Engineer: The target is a bacterial gamma-butyrobetaine hydroxylase-like N-terminal domain-containing protein: MSNNLSIKDFETMNEFILVSFSDNTESIISLEDLRKNCPCADCAGETDALGNVYKGPPKKLNDHSYQISGLQPVGYYGLRPFWRDGHSTGIFTIELLKELSD

The starting design is a 91-residue minibinder: SLAMKRKIQRVHAMIARMTQMLEAKFKRKVRRGELSGGAERRSAQLLVEIKALIAEFRAAIKNMTDETEAATYRLGQKILRKVIELERLLA

In silico complex, binder last:
Amino acid sequence: MSNNLSIKDFETMNEFILVSFSDNTESIISLEDLRKNCPCADCAGETDALGNVYKGPPKKLNDHSYQISGLQPVGYYGLRPFWRDGHSTGIFTIELLKELSD
Amino acid sequence: SLAMKRKIQRVHAMIARMTQMLEAKFKRKVRRGELSGGAERRSAQLLVEIKALIAEFRAAIKNMTDETEAATYRLGQKILRKVIELERLLA
Repeated sequence: MSNNLSIKDFETMNEFILVSFSDNTESIISLEDLRKNCPCADCAGETDALGNVYKGPPKKLNDHSYQISGLQPVGYYGLRPFWRDGHSTGIFTIELLKELSD
Repeated sequence: SLAMKRKIQRVHAMIARMTQMLEAKFKRKVRRGELSGGAERRSAQLLVEIKALIAEFRAAIKNMTDETEAATYRLGQKILRKVIELERLLA
């Protein structure tokens, strides 16, 4: 496994994102899977120093929650989606993107 | 538009590379006996379908007009759904 992977390119389609990595592999991830696995504190919760995970009440999602209005690179190691419901706080690292495309 | 055409061209390139990788994985799993008969048959069928659709997609991109842009985009989405199904079968 390479620890030096970077995001080379990415594209959005109506139902998917596609990501190309520096080792010339690609990931295709459905927008549904991407949104369901958003790693931000509001979606995934926060872990305290004792290992406890705290989540607020589940958010009500709608059709716009699974529609993307933008996808922004974060350095060479992550992507930040902007969802049409206004959510934009999740940053998907290469490790997470690869895990979701399995 | 020119921006949409470039986007679709990149999508085609990514799909083509991923399909090559999945075909290699399929052949390895068949050789090792790691697929059920049903998964093997479905994966083989998907590979044939995906390759034909990729060729159709390339031709559609080459000849794309404002009138055919939406249909070309939808063809890319159709291919992506099949590639994801294949990836799940070979997981």

How does it sit?

Analyst: Every structure and binding outcome here is computed from a model of the interface, not measured. On binder helix 1, Lys7, Arg10 and Arg17 meet acidic target residues, while Val11, Met14 and Met18 cover strands bearing the target's Met13, Leu18 and Ile28. Helix 3 sets Tyr73 by the target's Asn14, and Leu80 and Ile84 against its Phe16 and Ile28.

Engineer: Say the first step puts isoleucine in place of the binder's Met14. Gain, loss, or no real change?

Analyst: A predicted loss. Methionine reaches the target's Asp9, Phe10, Leu18 and Glu26. The variant cannot be placed reliably, but a shorter, branched side chain may lack that reach.

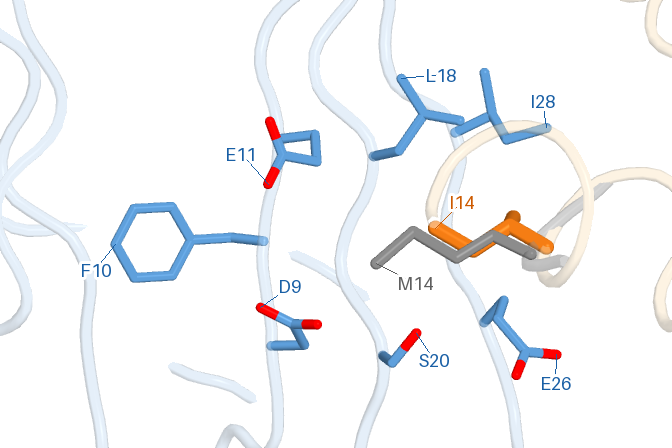
Isoleucine (orange) in place of Met14 (gray), with target residues in blue, including Asp9, Leu18 and Glu26. In every panel, a dashed line is a polar contact in that particular model; the description keeps to bonds found in a majority of the models.

Engineer: True or false: phenylalanine in place of the binder's Tyr73 would outperform the running best.

Analyst: False, it is predicted to underperform badly. Tyrosine touches the target's Met13 and hydrogen-bonds to its Asn14 backbone. Losing the hydroxyl may matter in this design, though the variant has no dependable pose to confirm that.

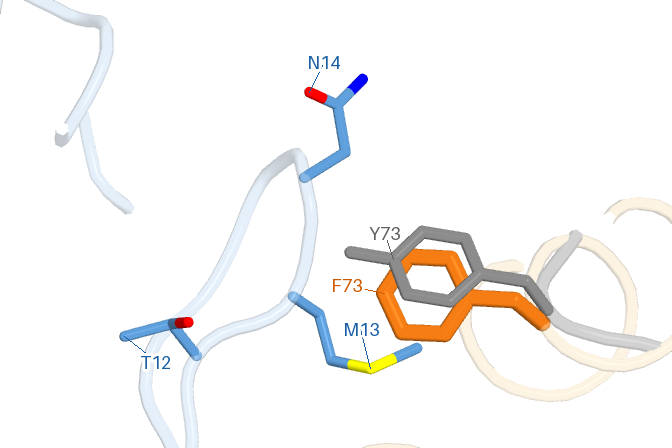
Phenylalanine in place of Tyr73, laid onto the earlier pose, beside target Met13 and Asn14.

Engineer: Rank phenylalanine in place of the binder's Arg81 against the running best.

Analyst: The running best, still the starting design, is predicted to bind more strongly. This helix 3 arginine forms a salt bridge with the target's Glu15 and leans on its Phe16. The variant's placement is uncertain, but phenylalanine offers glutamate no polar partner.

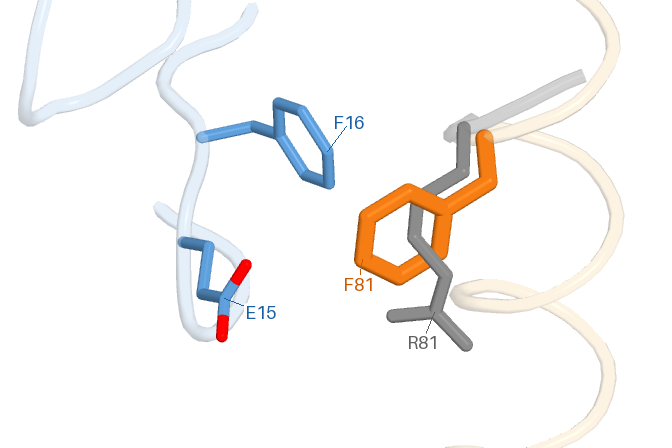
Phenylalanine in place of Arg81, with target Glu15 and Phe16.

Engineer: Does glutamate in place of the binder's Gln77 sacrifice binding strength?

Analyst: No, predicted strength improves, and the substitution is carried forward. From helix 3, glutamine only grazes the target between Met13 and Phe16. Glutamate settles against Met13 and Asn14 there and hydrogen-bonds to the Asn14 backbone, plausibly anchoring that loop.

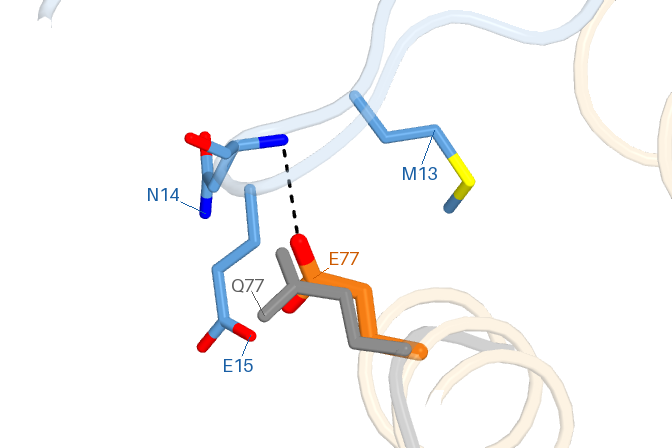
Glutamate in place of Gln77, with target Met13, Asn14 and Glu15.

Engineer: Does tyrosine in place of the binder's Lys7 strengthen its hold?

Analyst: No, modelled binding gets much weaker. Lysine lies along the target's Glu11 and hydrogen-bonds to its Thr12 backbone. No trustworthy pose emerges with tyrosine; a flexible, positive side chain probably suits this acidic strand better than a bulky ring.

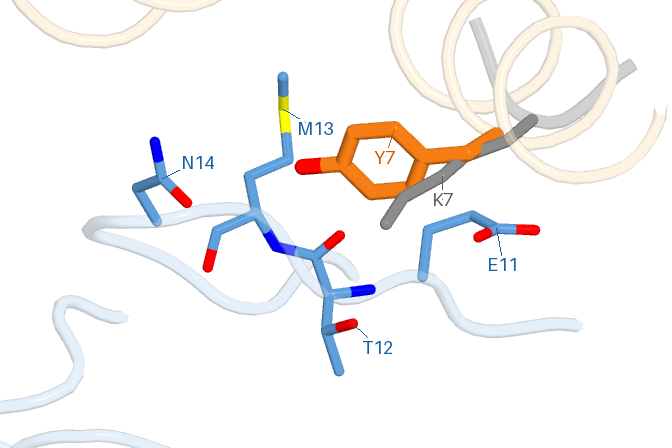
Tyrosine in place of Lys7, laid onto the earlier pose, near target Glu11 and Thr12.

Engineer: Choose one label for tyrosine in place of the binder's Met18: beneficial, detrimental, or neutral.

Analyst: Beneficial, by a large predicted margin, so it joins the running best. Methionine contacts only the target's Ile28. Tyrosine keeps that, adds the target's Glu26, Ser27 and Ser101, and hydrogen-bonds to its Asp102 backbone. A long side chain with a polar tip seems to link the strand to the target's C-terminus.

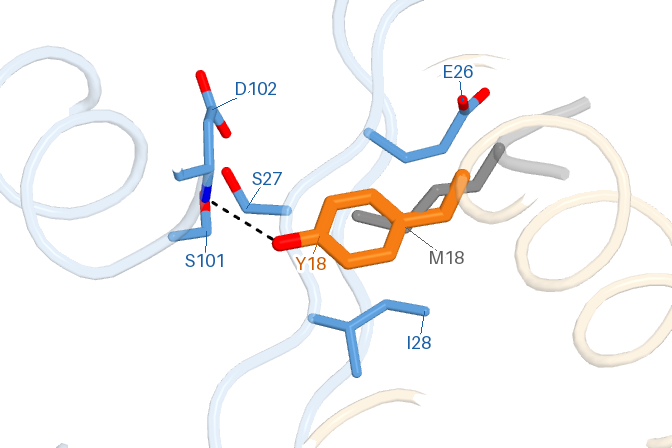
Tyrosine in place of Met18, with target Glu26, Ile28, Ser101 and Asp102.

Engineer: Say we put phenylalanine in place of the binder's Ile15. Gain, loss, or no real change?

Analyst: A large predicted loss. This helix 1 isoleucine just brushes the target's Leu18 and Ile28. The variant has no settled pose, so crowding by the ring is only a guess.

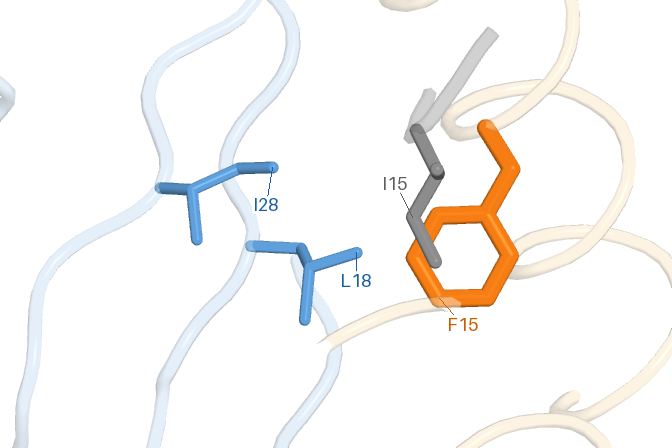
Phenylalanine in place of Ile15, with target Leu18 and Ile28.

Engineer: True or false: histidine in place of the binder's Arg81 would outperform the running best.

Analyst: False, the two are expected to tie, and arginine stays. Histidine still meets the target's Phe16, and a hydrogen bond replaces the salt bridge to its Glu15. Given phenylalanine's result, polarity may matter more here than charge.

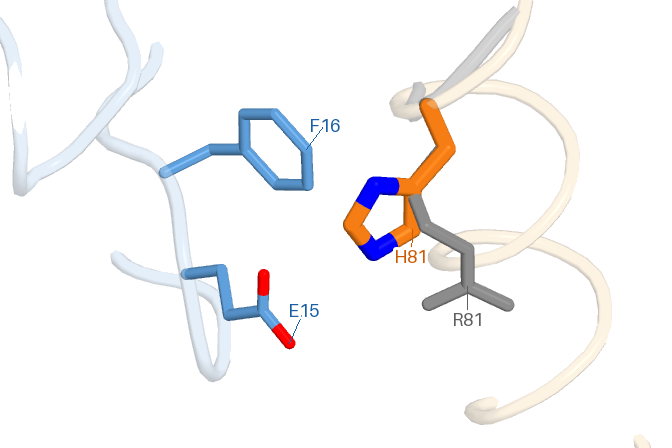
Histidine in place of Arg81, with target Glu15 and Phe16.

Engineer: Which binds more strongly, the running best or threonine in place of its Tyr18?

Analyst: The running best, by prediction. Threonine retains the target's Ile28 but loses its Glu26, Ser27, Ser101 and Asp102. A hydroxyl on so short a side chain apparently cannot span the gap.

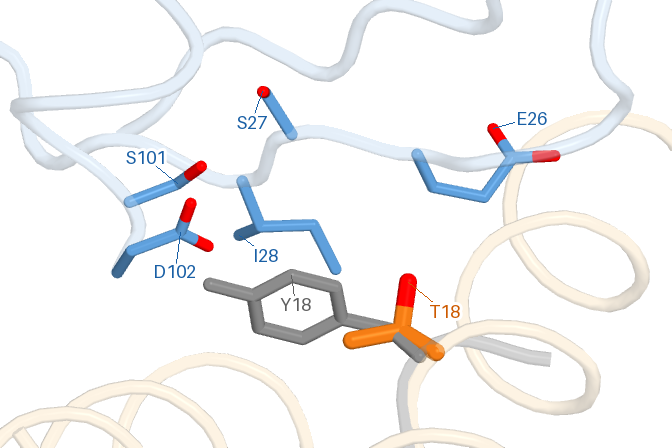
Threonine in place of Tyr18, with target Glu26, Ile28, Ser101 and Asp102.

Engineer: Does phenylalanine in place of the binder's Ile84 sacrifice strength?

Analyst: No, computed strength is preserved, though without a gain isoleucine stays. The ring keeps the target's Phe16 and trades its Ile28 for Ser30, suggesting room for either hydrophobic shape.

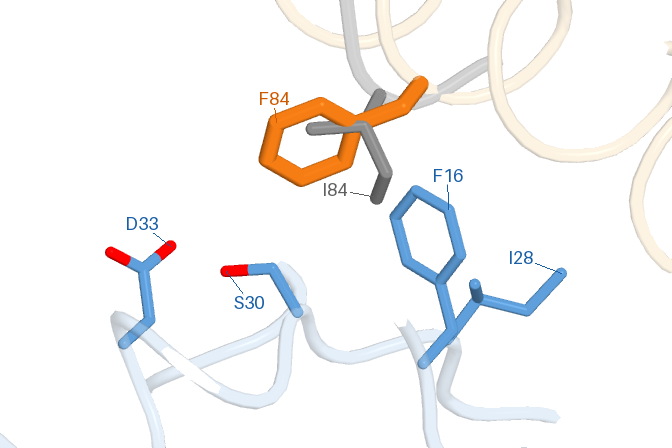
Phenylalanine in place of Ile84, with target Phe16, Ile28 and Ser30.

Engineer: Does alanine in place of the binder's Tyr73 strengthen binding?

Analyst: No, predicted binding stays roughly where it was, and tyrosine remains. Alanine loses the bond to the target's Asn14 backbone and scarcely reaches its Met13. The contacts don't explain why phenylalanine fares so much worse. The binder's Glu77, absent at that step, may now secure the loop, but that is untested.

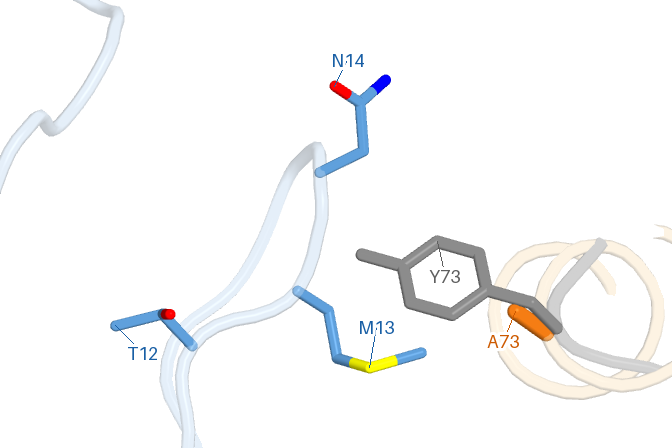
Alanine in place of Tyr73, with target Thr12, Met13 and Asn14.

Engineer: Is glutamine in place of the binder's Glu87 beneficial, detrimental, or neutral?

Analyst: Beneficial in the prediction, making a new running best. On helix 3, glutamate touches the target's Ser101 and Asp102, bonding to the latter's backbone. Glutamine keeps Ser101 and bonds to the target's Ile28 backbone instead, while the binder's Ile84 picks up target Ile29. The amide can donate a hydrogen bond and may also relieve repulsion near the acidic C-terminus.

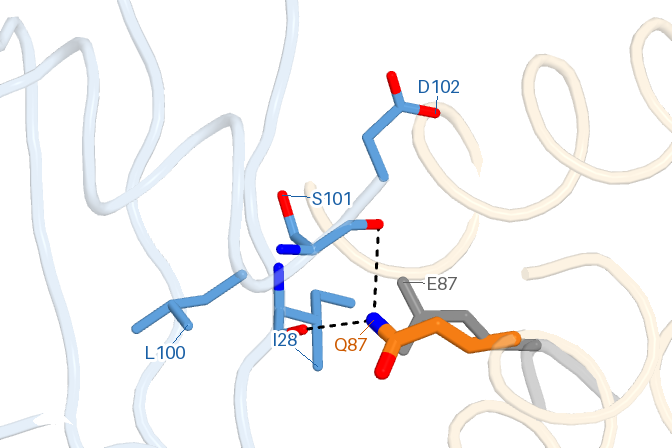
Glutamine in place of Glu87, with target Ile28, Ser101 and Asp102.

Engineer: Suppose arginine goes in place of the binder's Tyr18. Gain, loss, or no real change?

Analyst: No real change is predicted, so tyrosine is kept. Both contact the target's Glu26 and Ile28 and bond to its Ser101 backbone. Arginine adds a backbone bond to that Glu26 and a salt bridge with target Asp102, without evident benefit. Length and a polar tip seem to be the shared advantage.

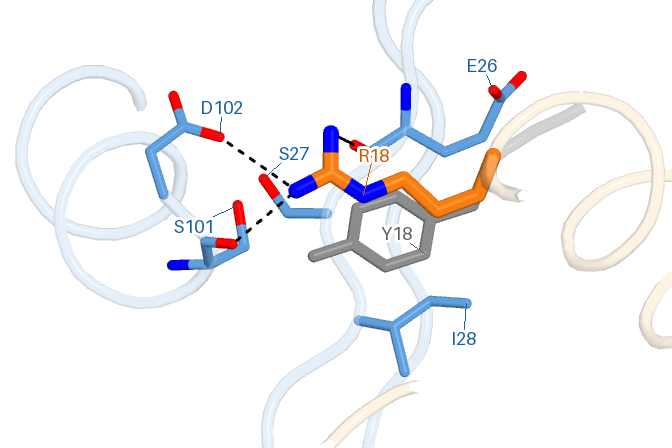
Arginine in place of Tyr18, with target Glu26, Ile28, Ser101 and Asp102.

Engineer: True or false: isoleucine in place of the binder's Val83 would beat the running best.

Analyst: False, they tie in the model, and valine stays. From helix 3, valine skims the target's Ile28, whereas isoleucine rests against it. The extra carbon perhaps buries too little surface to matter.

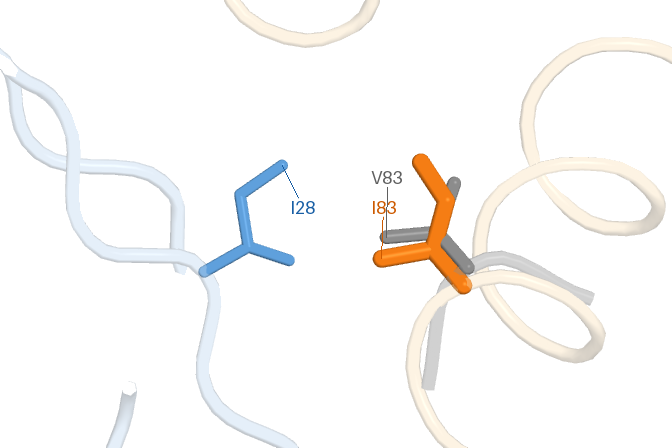
Isoleucine in place of Val83, with target Ile28.

Engineer: Rank phenylalanine in place of the binder's Ile15 against the running best, now that it carries Gln87.

Analyst: The running best is predicted to be far stronger. Isoleucine hardly meets the target's Leu18, and the ring does press on it. However, binder Tyr18 loses its packing with target Ser101, and binder Tyr73 and Glu77 lose their hydrogen bonds to target Asn14. The bulk may shift both helices.

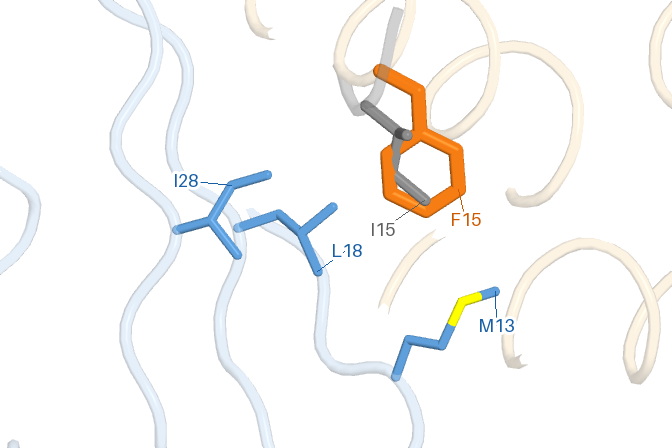
Phenylalanine in place of Ile15, with target Met13, Leu18 and Ile28.

Engineer: Does phenylalanine in place of the binder's Leu80 sacrifice strength?

Analyst: Yes, predicted strength falls sharply, so leucine stays. It nestles among the target's Met13, Phe16, Leu18 and Ile28. Phenylalanine keeps only Phe16 and Ile28, and the binder's Ile84 loses target Ile28 and Ile29. The rigid ring probably fits this hydrophobic patch poorly.

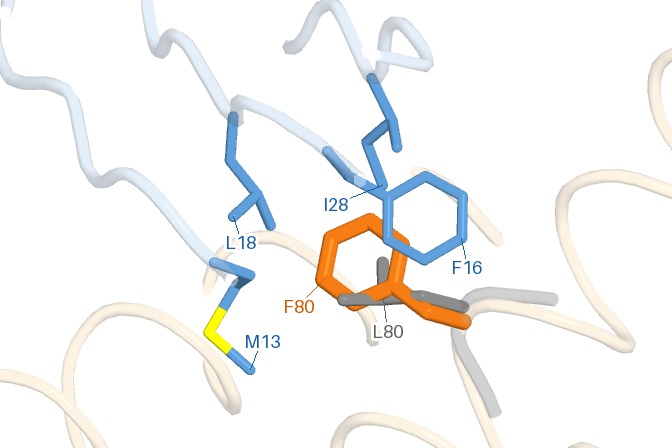
Phenylalanine in place of Leu80, with target Met13, Phe16, Leu18 and Ile28.

Engineer: Which design ranks best overall?

Analyst: The one with glutamate in place of Gln77, tyrosine in place of Met18 and glutamine in place of Glu87, predicted to bind far better than the start: SLAMKRKIQRVHAMIARYTQMLEAKFKRKVRRGELSGGAERRSAQLLVEIKALIAEFRAAIKNMTDETEAATYRLGEKILRKVIELQRLLA

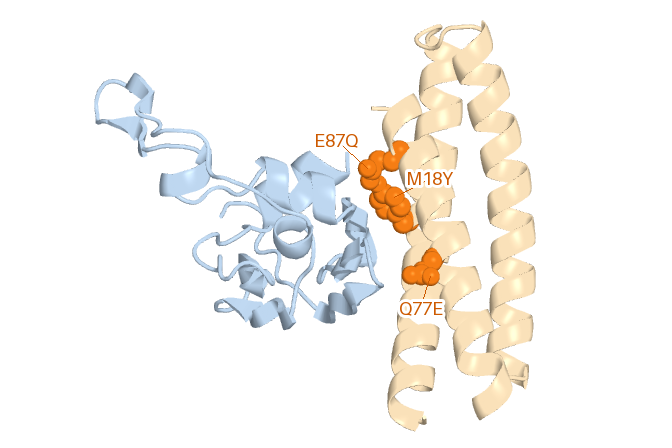
The final complex, with the target pale blue, the binder pale orange and side chains that differ from the start as orange spheres.

Engineer: What does this target want from a binder?

Analyst: The predictions favor a closely fitted hydrophobic center, with binder Leu80 and Met14 around the target's Leu18. Beside it they favor polar anchors on the binder: Lys7 at the acidic strand, Glu77 at the target's Asn14 loop, neutral Gln87 at its Ile28 backbone, and a long, polar-tipped tyrosine or arginine at 18. Binder position 81 accepts arginine or histidine, and 83 and 84 tolerate the larger hydrophobic residues tried.

They disfavor short, branched side chains at binder positions 14 and 18, tyrosine at 7, and phenylalanine at 15, 73, 80 or 81, although alanine is tolerated at 73 in a later design. Added bulk appears useful where it reaches new partners and leaves the existing anchors in place.